# Mutating a nanobody against a DUF3768 protein

The target, a DUF3768 domain-containing protein from Hyphomicrobiales: MSNDPAIVAKIRELNDQLRTTATGGKIVIVGALSGQPLSEHAAALSHVRRFDKFDEGNDPYGEHDFGAFEIDGQRYHWKIDYFALDEMSGSEHPEDPNVTVRVLSIYYAEDQ

The starting nanobody: EVQLVESGGGLVQAGGSLRLSCVASGISIGSDVMAWYRQPPGNERDWVATIRDGRTRAADSVKGRFTVSRDNAKNTLYLQMNSLEPEDTATYYCWDANYEIWGQGTLVTVSS

Folding the sequences together gives this model.
């Protein structure tokens, strides 16, 4: 994670793009949630797309790369991970989409 | 069944130190995004410090004086408060961002 404000702003922009538009990376549903009906997947995706509850308590670095939400008593997480192009190691430059595979995962809180 | 229980608050003279503890039960906090907030008398709850991925960030008003840490063997989050000022008087709350749960709070009173 970089302390350079311009780099952080770029990471946040790319993360927001993936979360809100489903472009610039991969979105995957993992864990027990993956086995649930498509209607539950759609509801979870809708909540992730609309997520805006970022503050210093959950987003201390300003990257907009994690959130938690609840639907009908069930708790969900989403998070964005930055991989190198081989997807076997972390990206050394998350702000650069040419060397980063950005992956947004959605899952039940208890599966983290 | 999931609980956060704060302790360690009390009355302390300005310039003094306190260490707050937040013991979690029903969950493991080892990888969770955890934060401390405080609510001064008659005011809204304010962010104090967050720990995520082994890194920490604190509000400017407490930077250099307060340190958040975590002991996974004890499933406990700590807030070390040094150089306390009367303005630090508040109820301090532990918060787990992954489960979105609060502790009950522990009162810190800093006398001049």
């Amino acid at each position: 994670m970089s302390n350079d404000p311009a780099i952080v702003a770029k990471i946040r922009e790319l993360n927001d793009q993936l979360r809100t538009t489903a472009t610039g990376g991969k979105i995957v549903i993992v864990g027990a949630l993956s086995g649930q009906p498509l209607s539950e997947h759609a509801a979870a995706l809708s909540h992730v797309r609309r997520f805006d509850k970022f503050d210093e308590g959950n987003d201390p670095y300003g990257e907009h790369d994690f959130g938690a939400f609840e639907i009908d008593g069930q708790r969900y997480h989403w998070k964005i991970d930055y991989f190198a192009l081989d997807e076997m190691s972390g990206s050394e430059h998350p702000e650069d989409p040419n060397v980063t595979v950005r992956v947004l995962s959605i899952y039940y809180a208890e599966d983290q | 069944e999931v609980q956060l229980v704060e302790s360690g608050g009390g009355l302390v003279q300005a310039g003094g130190s306190l260490r707050l503890s937040c013991v979690a039960s029903g969950i493991s906090i080892g990888s969770d995004v955890m934060a401390w907030y405080r609510q001064p008398p008659g005011n809204e709850r304010d962010w104090v410090a967050t720990i995520r991925d082994g890194r920490t960030r604190a509000a400017d008003s407490v930077k250099g004086r307060f340190t958040v840490s975590r002991d996974n063997a004890k499933n406990t989050l700590y807030l070390q408060m040094n150089s306390l000022e009367p303005e630090d008087t508040a109820t301090y709350y532990c918060w787990d961002a992954n489960y979105e749960i609060w502790g009950q709070g522990t009162l810190v009173t800093v006398s001049s």

The site comprises a target loop running from Lys53 to Asp65, neighbouring strands bearing Phe66, Arg75 and His77, and the terminal Gln112. Nanobody numbering is sequential rather than Kabat or IMGT.

All structures and outcomes here come from computation, not experiment. Each variant is built on and compared with the incumbent, the best design so far.

## Val33Lys and Arg52Met

Problem: What happens when CDR1 gains a positive charge and CDR2 loses one?

Solution: The variant comes out far behind in the prediction, with no reliable pose. Val33 originally rests against target Asn58 and Phe66, while Arg52 touches target Pro60 and pairs with Asp65. Methionine cannot form that salt bridge, but either mutation could be responsible.

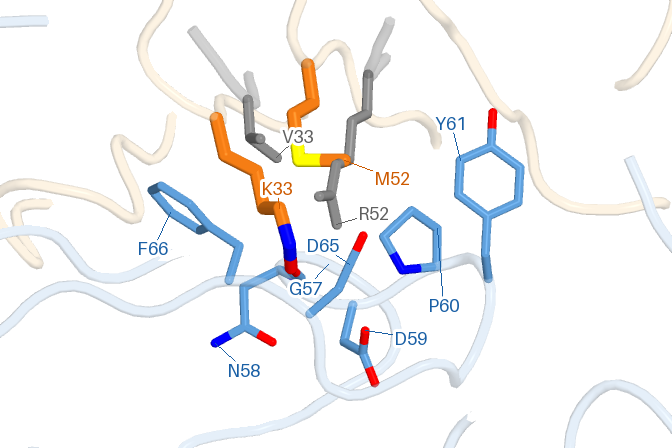
Val33Lys and Arg52Met near target Asn58, Asp65 and Phe66, with old side chains gray, new ones orange and target residues blue. Only one of the repeated predictions is pictured each time, with dashes for its possible hydrogen bonds; only those that persist from model to model count as bonds in the text.

## Arg52Ala and Glu100Asp

Problem: Can CDR2 and CDR3 each take a shorter side chain?

Solution: The prediction puts this pair far behind, and its placement is uncertain. Alanine cannot keep the salt bridge to target Asp65, and aspartate may fall short of Glu100's partners, target Lys53 and Arg75.

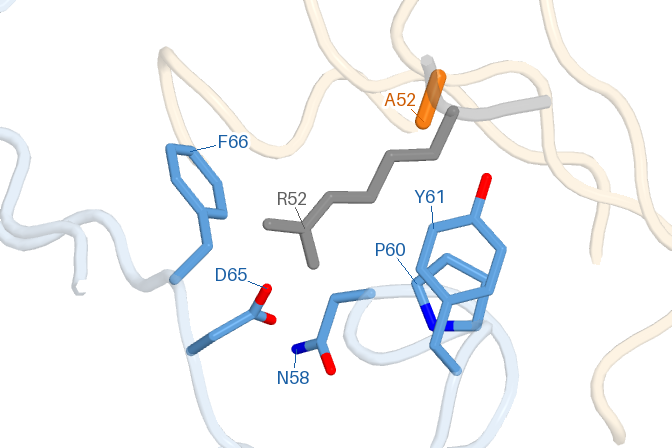
Arg52Ala near target Pro60 and Asp65.

## Thr56Tyr and Ala97Asn

Problem: How do a ring in CDR2 and an amide in CDR3 fare?

Solution: Together they come out behind, without a dependable model. Thr56 only grazes target Tyr61, whereas Ala97 sits against target Asn58. Either larger replacement might crowd the loop.

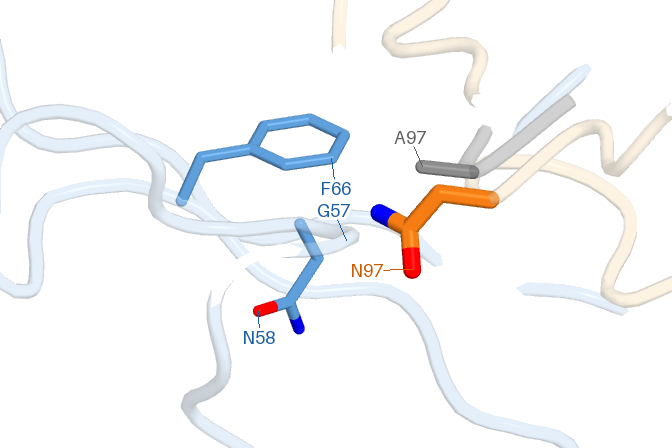
Ala97Asn near target Gly57, Asn58 and Phe66.

## Val33Arg

Problem: Does arginine suit this CDR1 position?

Solution: It comes out level in the prediction, so the incumbent stays. Arg33 keeps contact with target Phe66, perhaps through its long hydrocarbon stem, but leaves Asn58. Hydrogen bonds from binder Asp32, Trp47 and Thr50 to target Gln112, Glu56 and Gly57, respectively, also disappear. The contacts do not explain the tie.

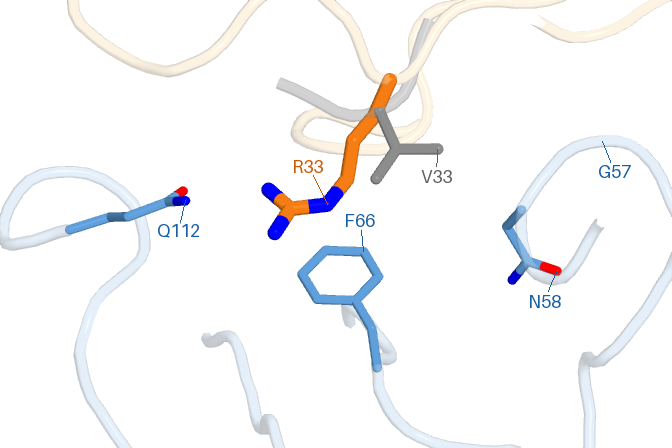
Val33Arg near target Asn58 and Phe66.

## Asn98His

Problem: Can histidine replace this CDR3 amide?

Solution: Histidine falls behind, with no trustworthy pose. Asn98 nestles against target Phe66 and His77 and hydrogen-bonds to His77 (a backbone bond) and Gln112. A ring may fit that arrangement poorly.

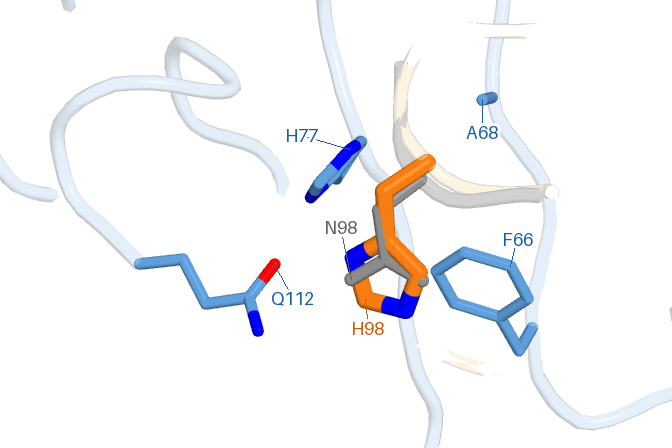
Asn98His near target Phe66, His77 and Gln112.

## Ala35Leu

Problem: What does a larger hydrophobic residue do at the end of CDR1?

Solution: The variant lands far behind and cannot be placed reliably. Ala35 lies against target Gly57. Glycine allows a very close approach, which probably leaves no room for leucine.

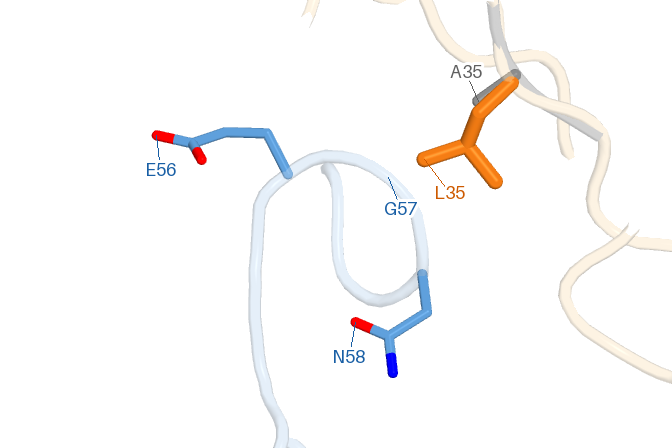
Ala35Leu laid onto the earlier design's pose, near target Glu56, Gly57 and Asn58.

## Asp32Arg

Problem: How does a charge reversal in CDR1 fare?

Solution: It comes out far behind in the prediction, its pose unresolved. Asp32 hydrogen-bonds to target Gln112. Arginine is much longer and donates hydrogen bonds where aspartate accepts them, so it may be a poor substitute.

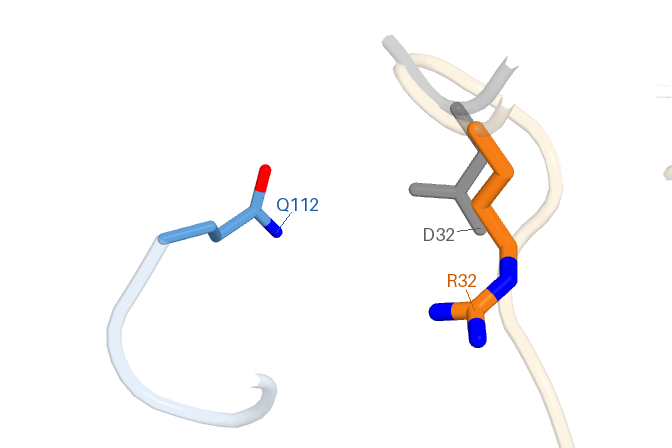
Asp32Arg near target Gln112.

## Asn98Arg

Problem: What about a long, flexible cation in CDR3?

Solution: Arginine finishes far behind, with no credible pose. As with histidine, a bigger residue replaces the amide lying against target Phe66 and His77, which suggests limited space.

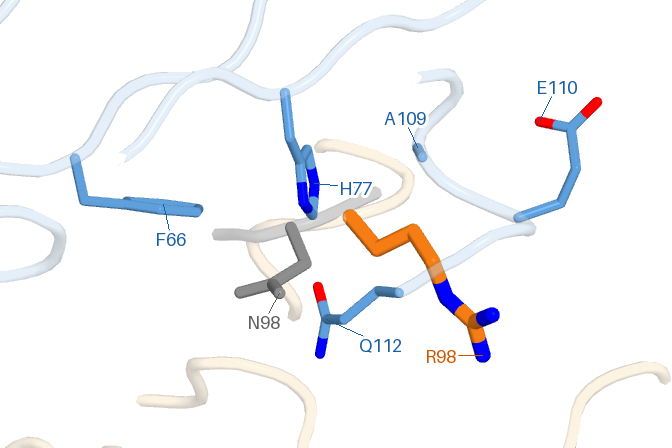
Asn98Arg near target Phe66, His77 and Gln112.

## Val33Asp and Thr50Asp

Problem: What follows from adding acids to CDR1 and CDR2?

Solution: The pair trails far behind, and the modelled complex is unreliable. Thr50 touches target Pro60 and hydrogen-bonds to the backbone of Glu56 and Gly57. Aspartate there could be repelled by this acidic loop, while Asp33 puts a charge beside target Phe66. Their costs cannot be separated here.

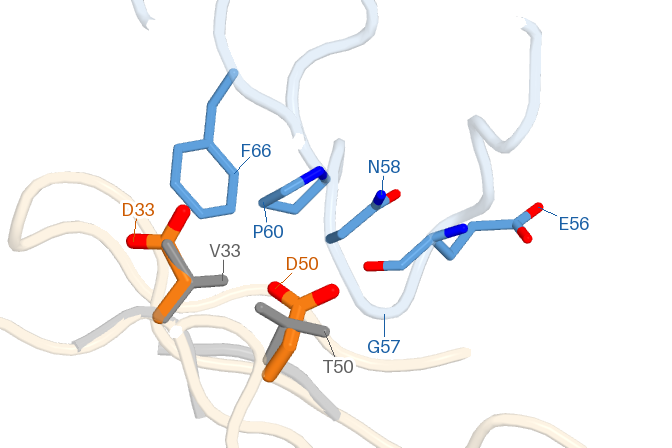
Thr50Asp and Val33Asp laid onto the earlier design's pose, near target Glu56, Gly57, Pro60 and Phe66.

## Tyr99Asp

Problem: Can a small acid stand in for this CDR3 aromatic?

Solution: The prediction is about even, and Tyr99 stays. Both residues make a backbone hydrogen bond with target Arg75, so the tyrosine ring seems to add little. Binder Thr50 loses its bond to target Gly57, and binder Trp95 its contact with Asn58, at no evident cost.

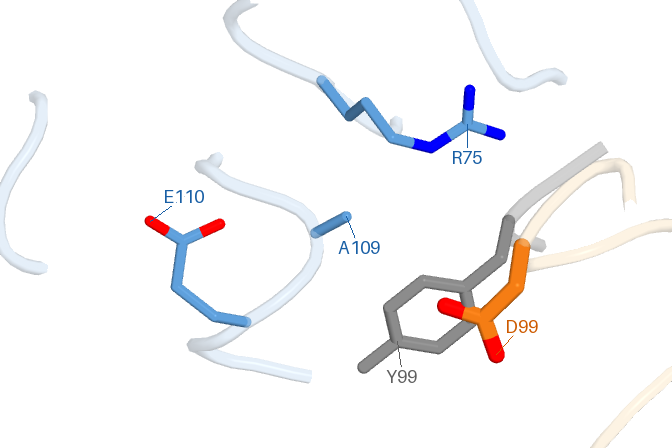
Tyr99Asp near target Arg75, Ala109 and Glu110.

## Glu100Asp

Problem: What does shortening this CDR3 acid do by itself?

Solution: It comes out behind, with an uncertain pose. Glu100 bridges target Lys53 and Arg75 and lies along the latter. Aspartate keeps the charge, so reach probably matters. The larger drop with Arg52Ala suggests that mutation has its own cost.

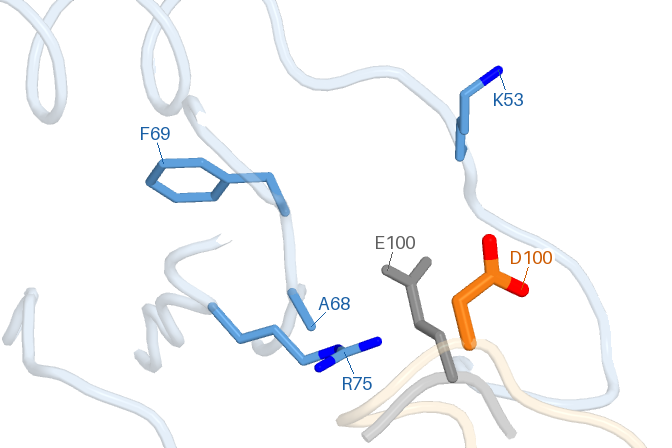
Glu100Asp near target Lys53 and Arg75.

## Glu100Tyr

Problem: How does an aromatic ring fare in the same place?

Solution: The prediction leaves tyrosine far behind, without a usable pose. A neutral ring cannot form salt bridges with target Lys53 and Arg75, which may be why it fares worse than aspartate.

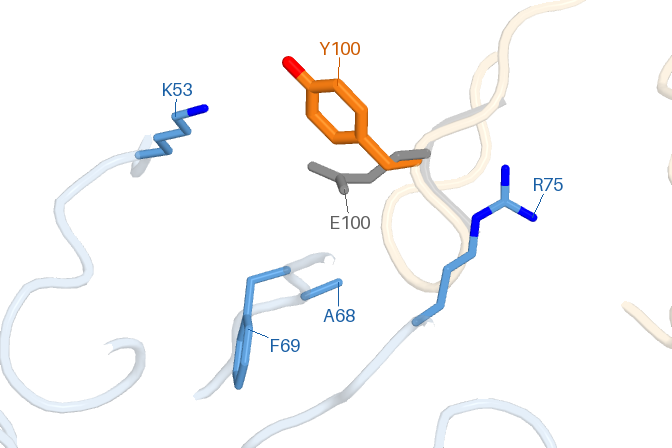
Glu100Tyr near target Lys53 and Arg75.

## Tyr99Trp

Problem: What does a larger ring system do in CDR3?

Solution: Tryptophan comes out ahead in the prediction, and this variant becomes the incumbent. Trp99 keeps the backbone bond to target Arg75 and now also presses against Arg75, Ala109 and Glu110. The broad indole seems to cover surface that tyrosine and aspartate leave unused.

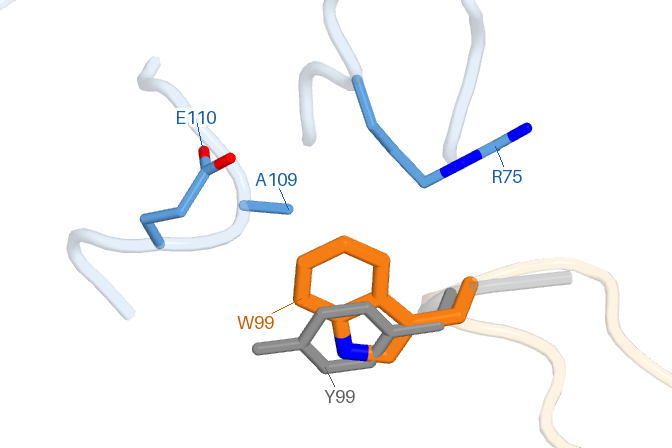
Tyr99Trp near target Arg75, Ala109 and Glu110.

## Val33Asp

Problem: How does this CDR1 acid fare without Thr50Asp?

Solution: It falls far behind the new incumbent, with no dependable pose. Valine offers a nonpolar surface to target Asn58 and Phe66. Since arginine is tolerated, the likely trouble is a short, negative side chain held against the ring.

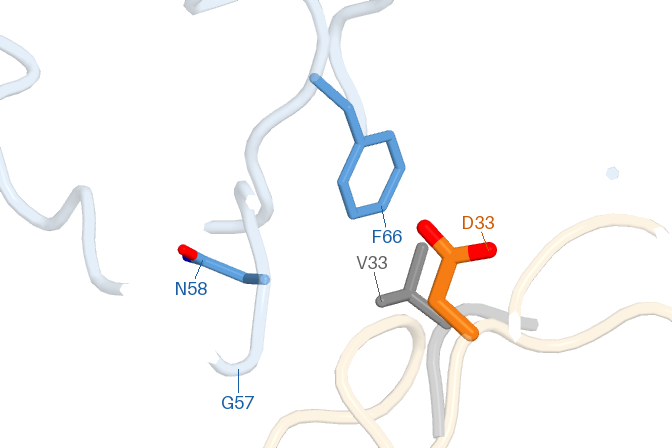
Val33Asp near target Asn58 and Phe66.

## Ser31Asn and Asn98Phe

Problem: What do an amide in CDR1 and a phenyl ring in CDR3 bring?

Solution: This variant comes out far behind, and its placement is doubtful. In the incumbent, binder Ser31 and Asn98 both hydrogen-bond to target Gln112. Phenylalanine adds bulk and has no polar side-chain group, though Ser31Asn may share the blame.

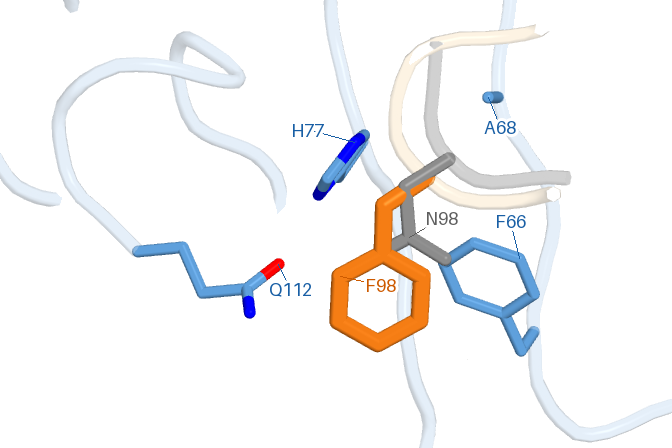
Asn98Phe near target Phe66, His77 and Gln112.

## Val33Leu and Asn98Tyr

Problem: How do leucine in CDR1 and tyrosine in CDR3 combine?

Solution: They end up far behind, with no reliable structure. Both original residues touch target Phe66, so enlarging both may crowd it. The result matches the other substitutions of Asn98 and says little about leucine alone.

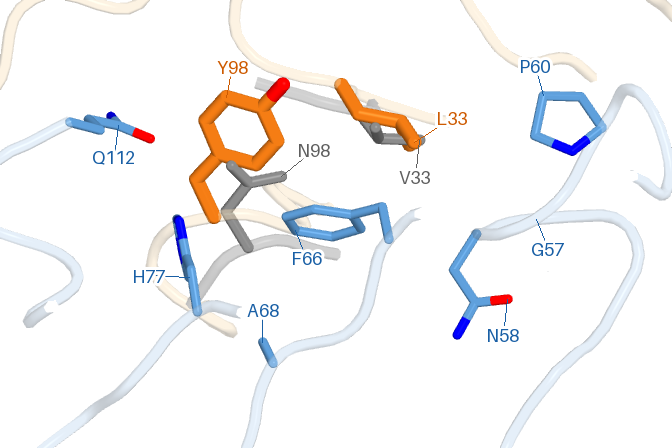
Asn98Tyr and Val33Leu near target Asn58, Phe66 and His77.

## Arg52Lys

Problem: Does it matter which basic residue sits here in CDR2?

Solution: Lysine comes out far ahead in the prediction and joins Trp99 in the incumbent. Arg52 in the previous incumbent makes only its salt bridge to target Asp65. Lys52 keeps that bridge, lies against target Pro60 and Tyr61, and adds a backbone hydrogen bond with Tyr61. Its slimmer tip may let the loops settle together, even though binder Asp53 now sits near the like-charged target Asp65.

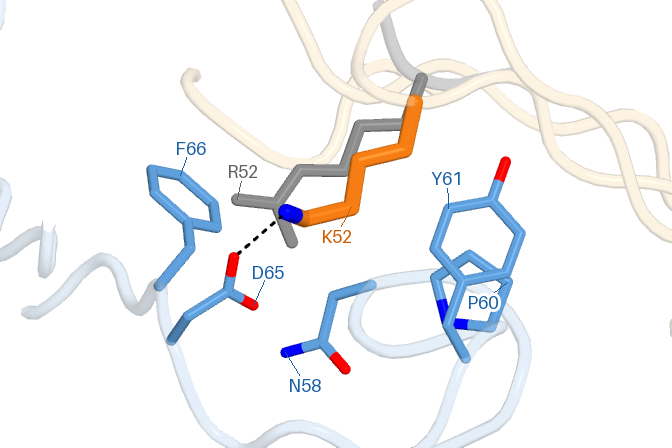
Arg52Lys near target Pro60, Tyr61 and Asp65.

## Val33Ile and Trp95Tyr

Problem: What happens when CDR1 gains a carbon and a CDR3 ring shrinks?

Solution: The pair moves ahead in the prediction, and both mutations are carried forward. Ile33 retains valine's contacts with target Asn58 and Phe66. Trp95 rests on target Gly57 and Asn58, whereas Tyr95 only brushes Gly57. The contacts do not explain the gain, and neither mutation can be credited alone.

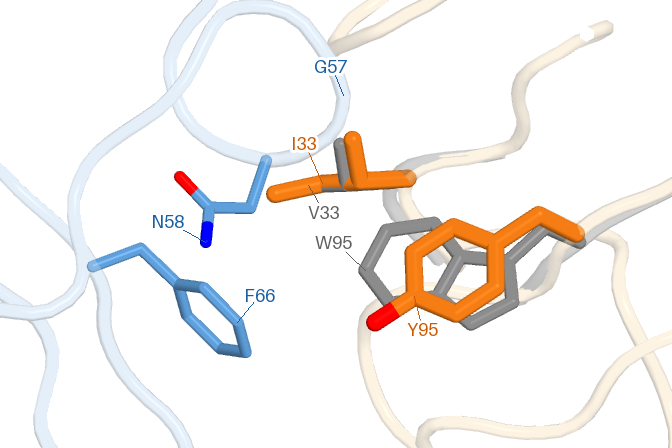
Val33Ile and Trp95Tyr near target Gly57, Asn58 and Phe66.

## Arg57Ser

Problem: Can a small polar residue replace this CDR2 arginine?

Solution: The two come out level, so Arg57 stays. It lies against target Pro60 and hydrogen-bonds to its backbone, while serine just skims Pro60 and Tyr61. Those arginine contacts appear dispensable.

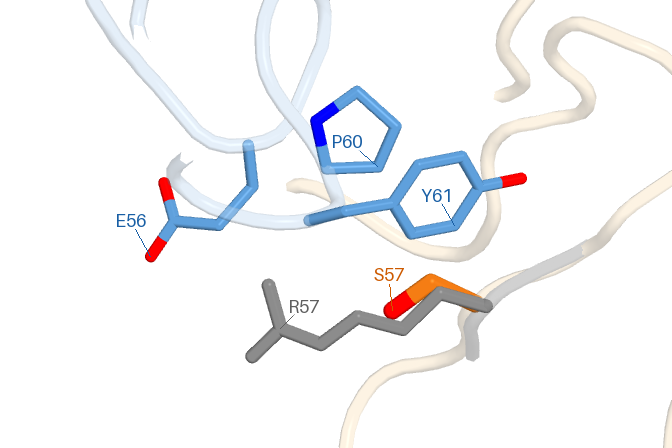
Arg57Ser near target Pro60 and Tyr61.

## The resulting design

The best design overall carries Val33Ile, Arg52Lys, Trp95Tyr and Tyr99Trp. It comes out far ahead of the start in the prediction, with a confidently modelled interface.

Its sequence: EVQLVESGGGLVQAGGSLRLSCVASGISIGSDIMAWYRQPPGNERDWVATIKDGRTRAADSVKGRFTVSRDNAKNTLYLQMNSLEPEDTATYYCYDANWEIWGQGTLVTVSS

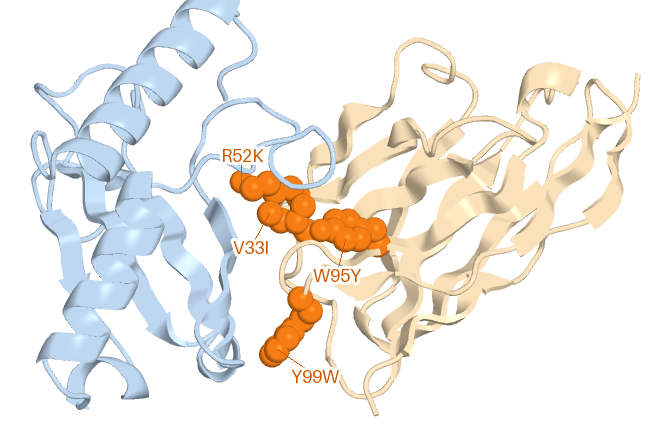
The whole final complex, with the target pale blue, the binder pale orange and side chains that differ from the start as orange spheres.

## What this target wants

The predictions favor opposite charges on the binder at two places: lysine at 52 for target Asp65, with close packing on Pro60 and Tyr61, and glutamate at 100 for target Lys53 and Arg75. They also favor tryptophan at 99, spread over target Arg75, Ala109 and Glu110.

Target Asn58 and Phe66 suit a branched hydrophobic residue at binder position 33, with isoleucine favored in combination with Tyr95. Small Ala35 and compact, polar Asn98 are best kept. Binder Tyr37, Trp47 and Thr50 hold the backbone of target Glu56 and Gly57 in the model, while binder position 57 appears more forgiving.

On the binder, the predictions argue against extra bulk at 35 or 98, aspartate at 33, arginine at 32, and a shorter or neutral residue at 100. Both variants lacking the positive charge at 52 also fare poorly, although each carries a second mutation.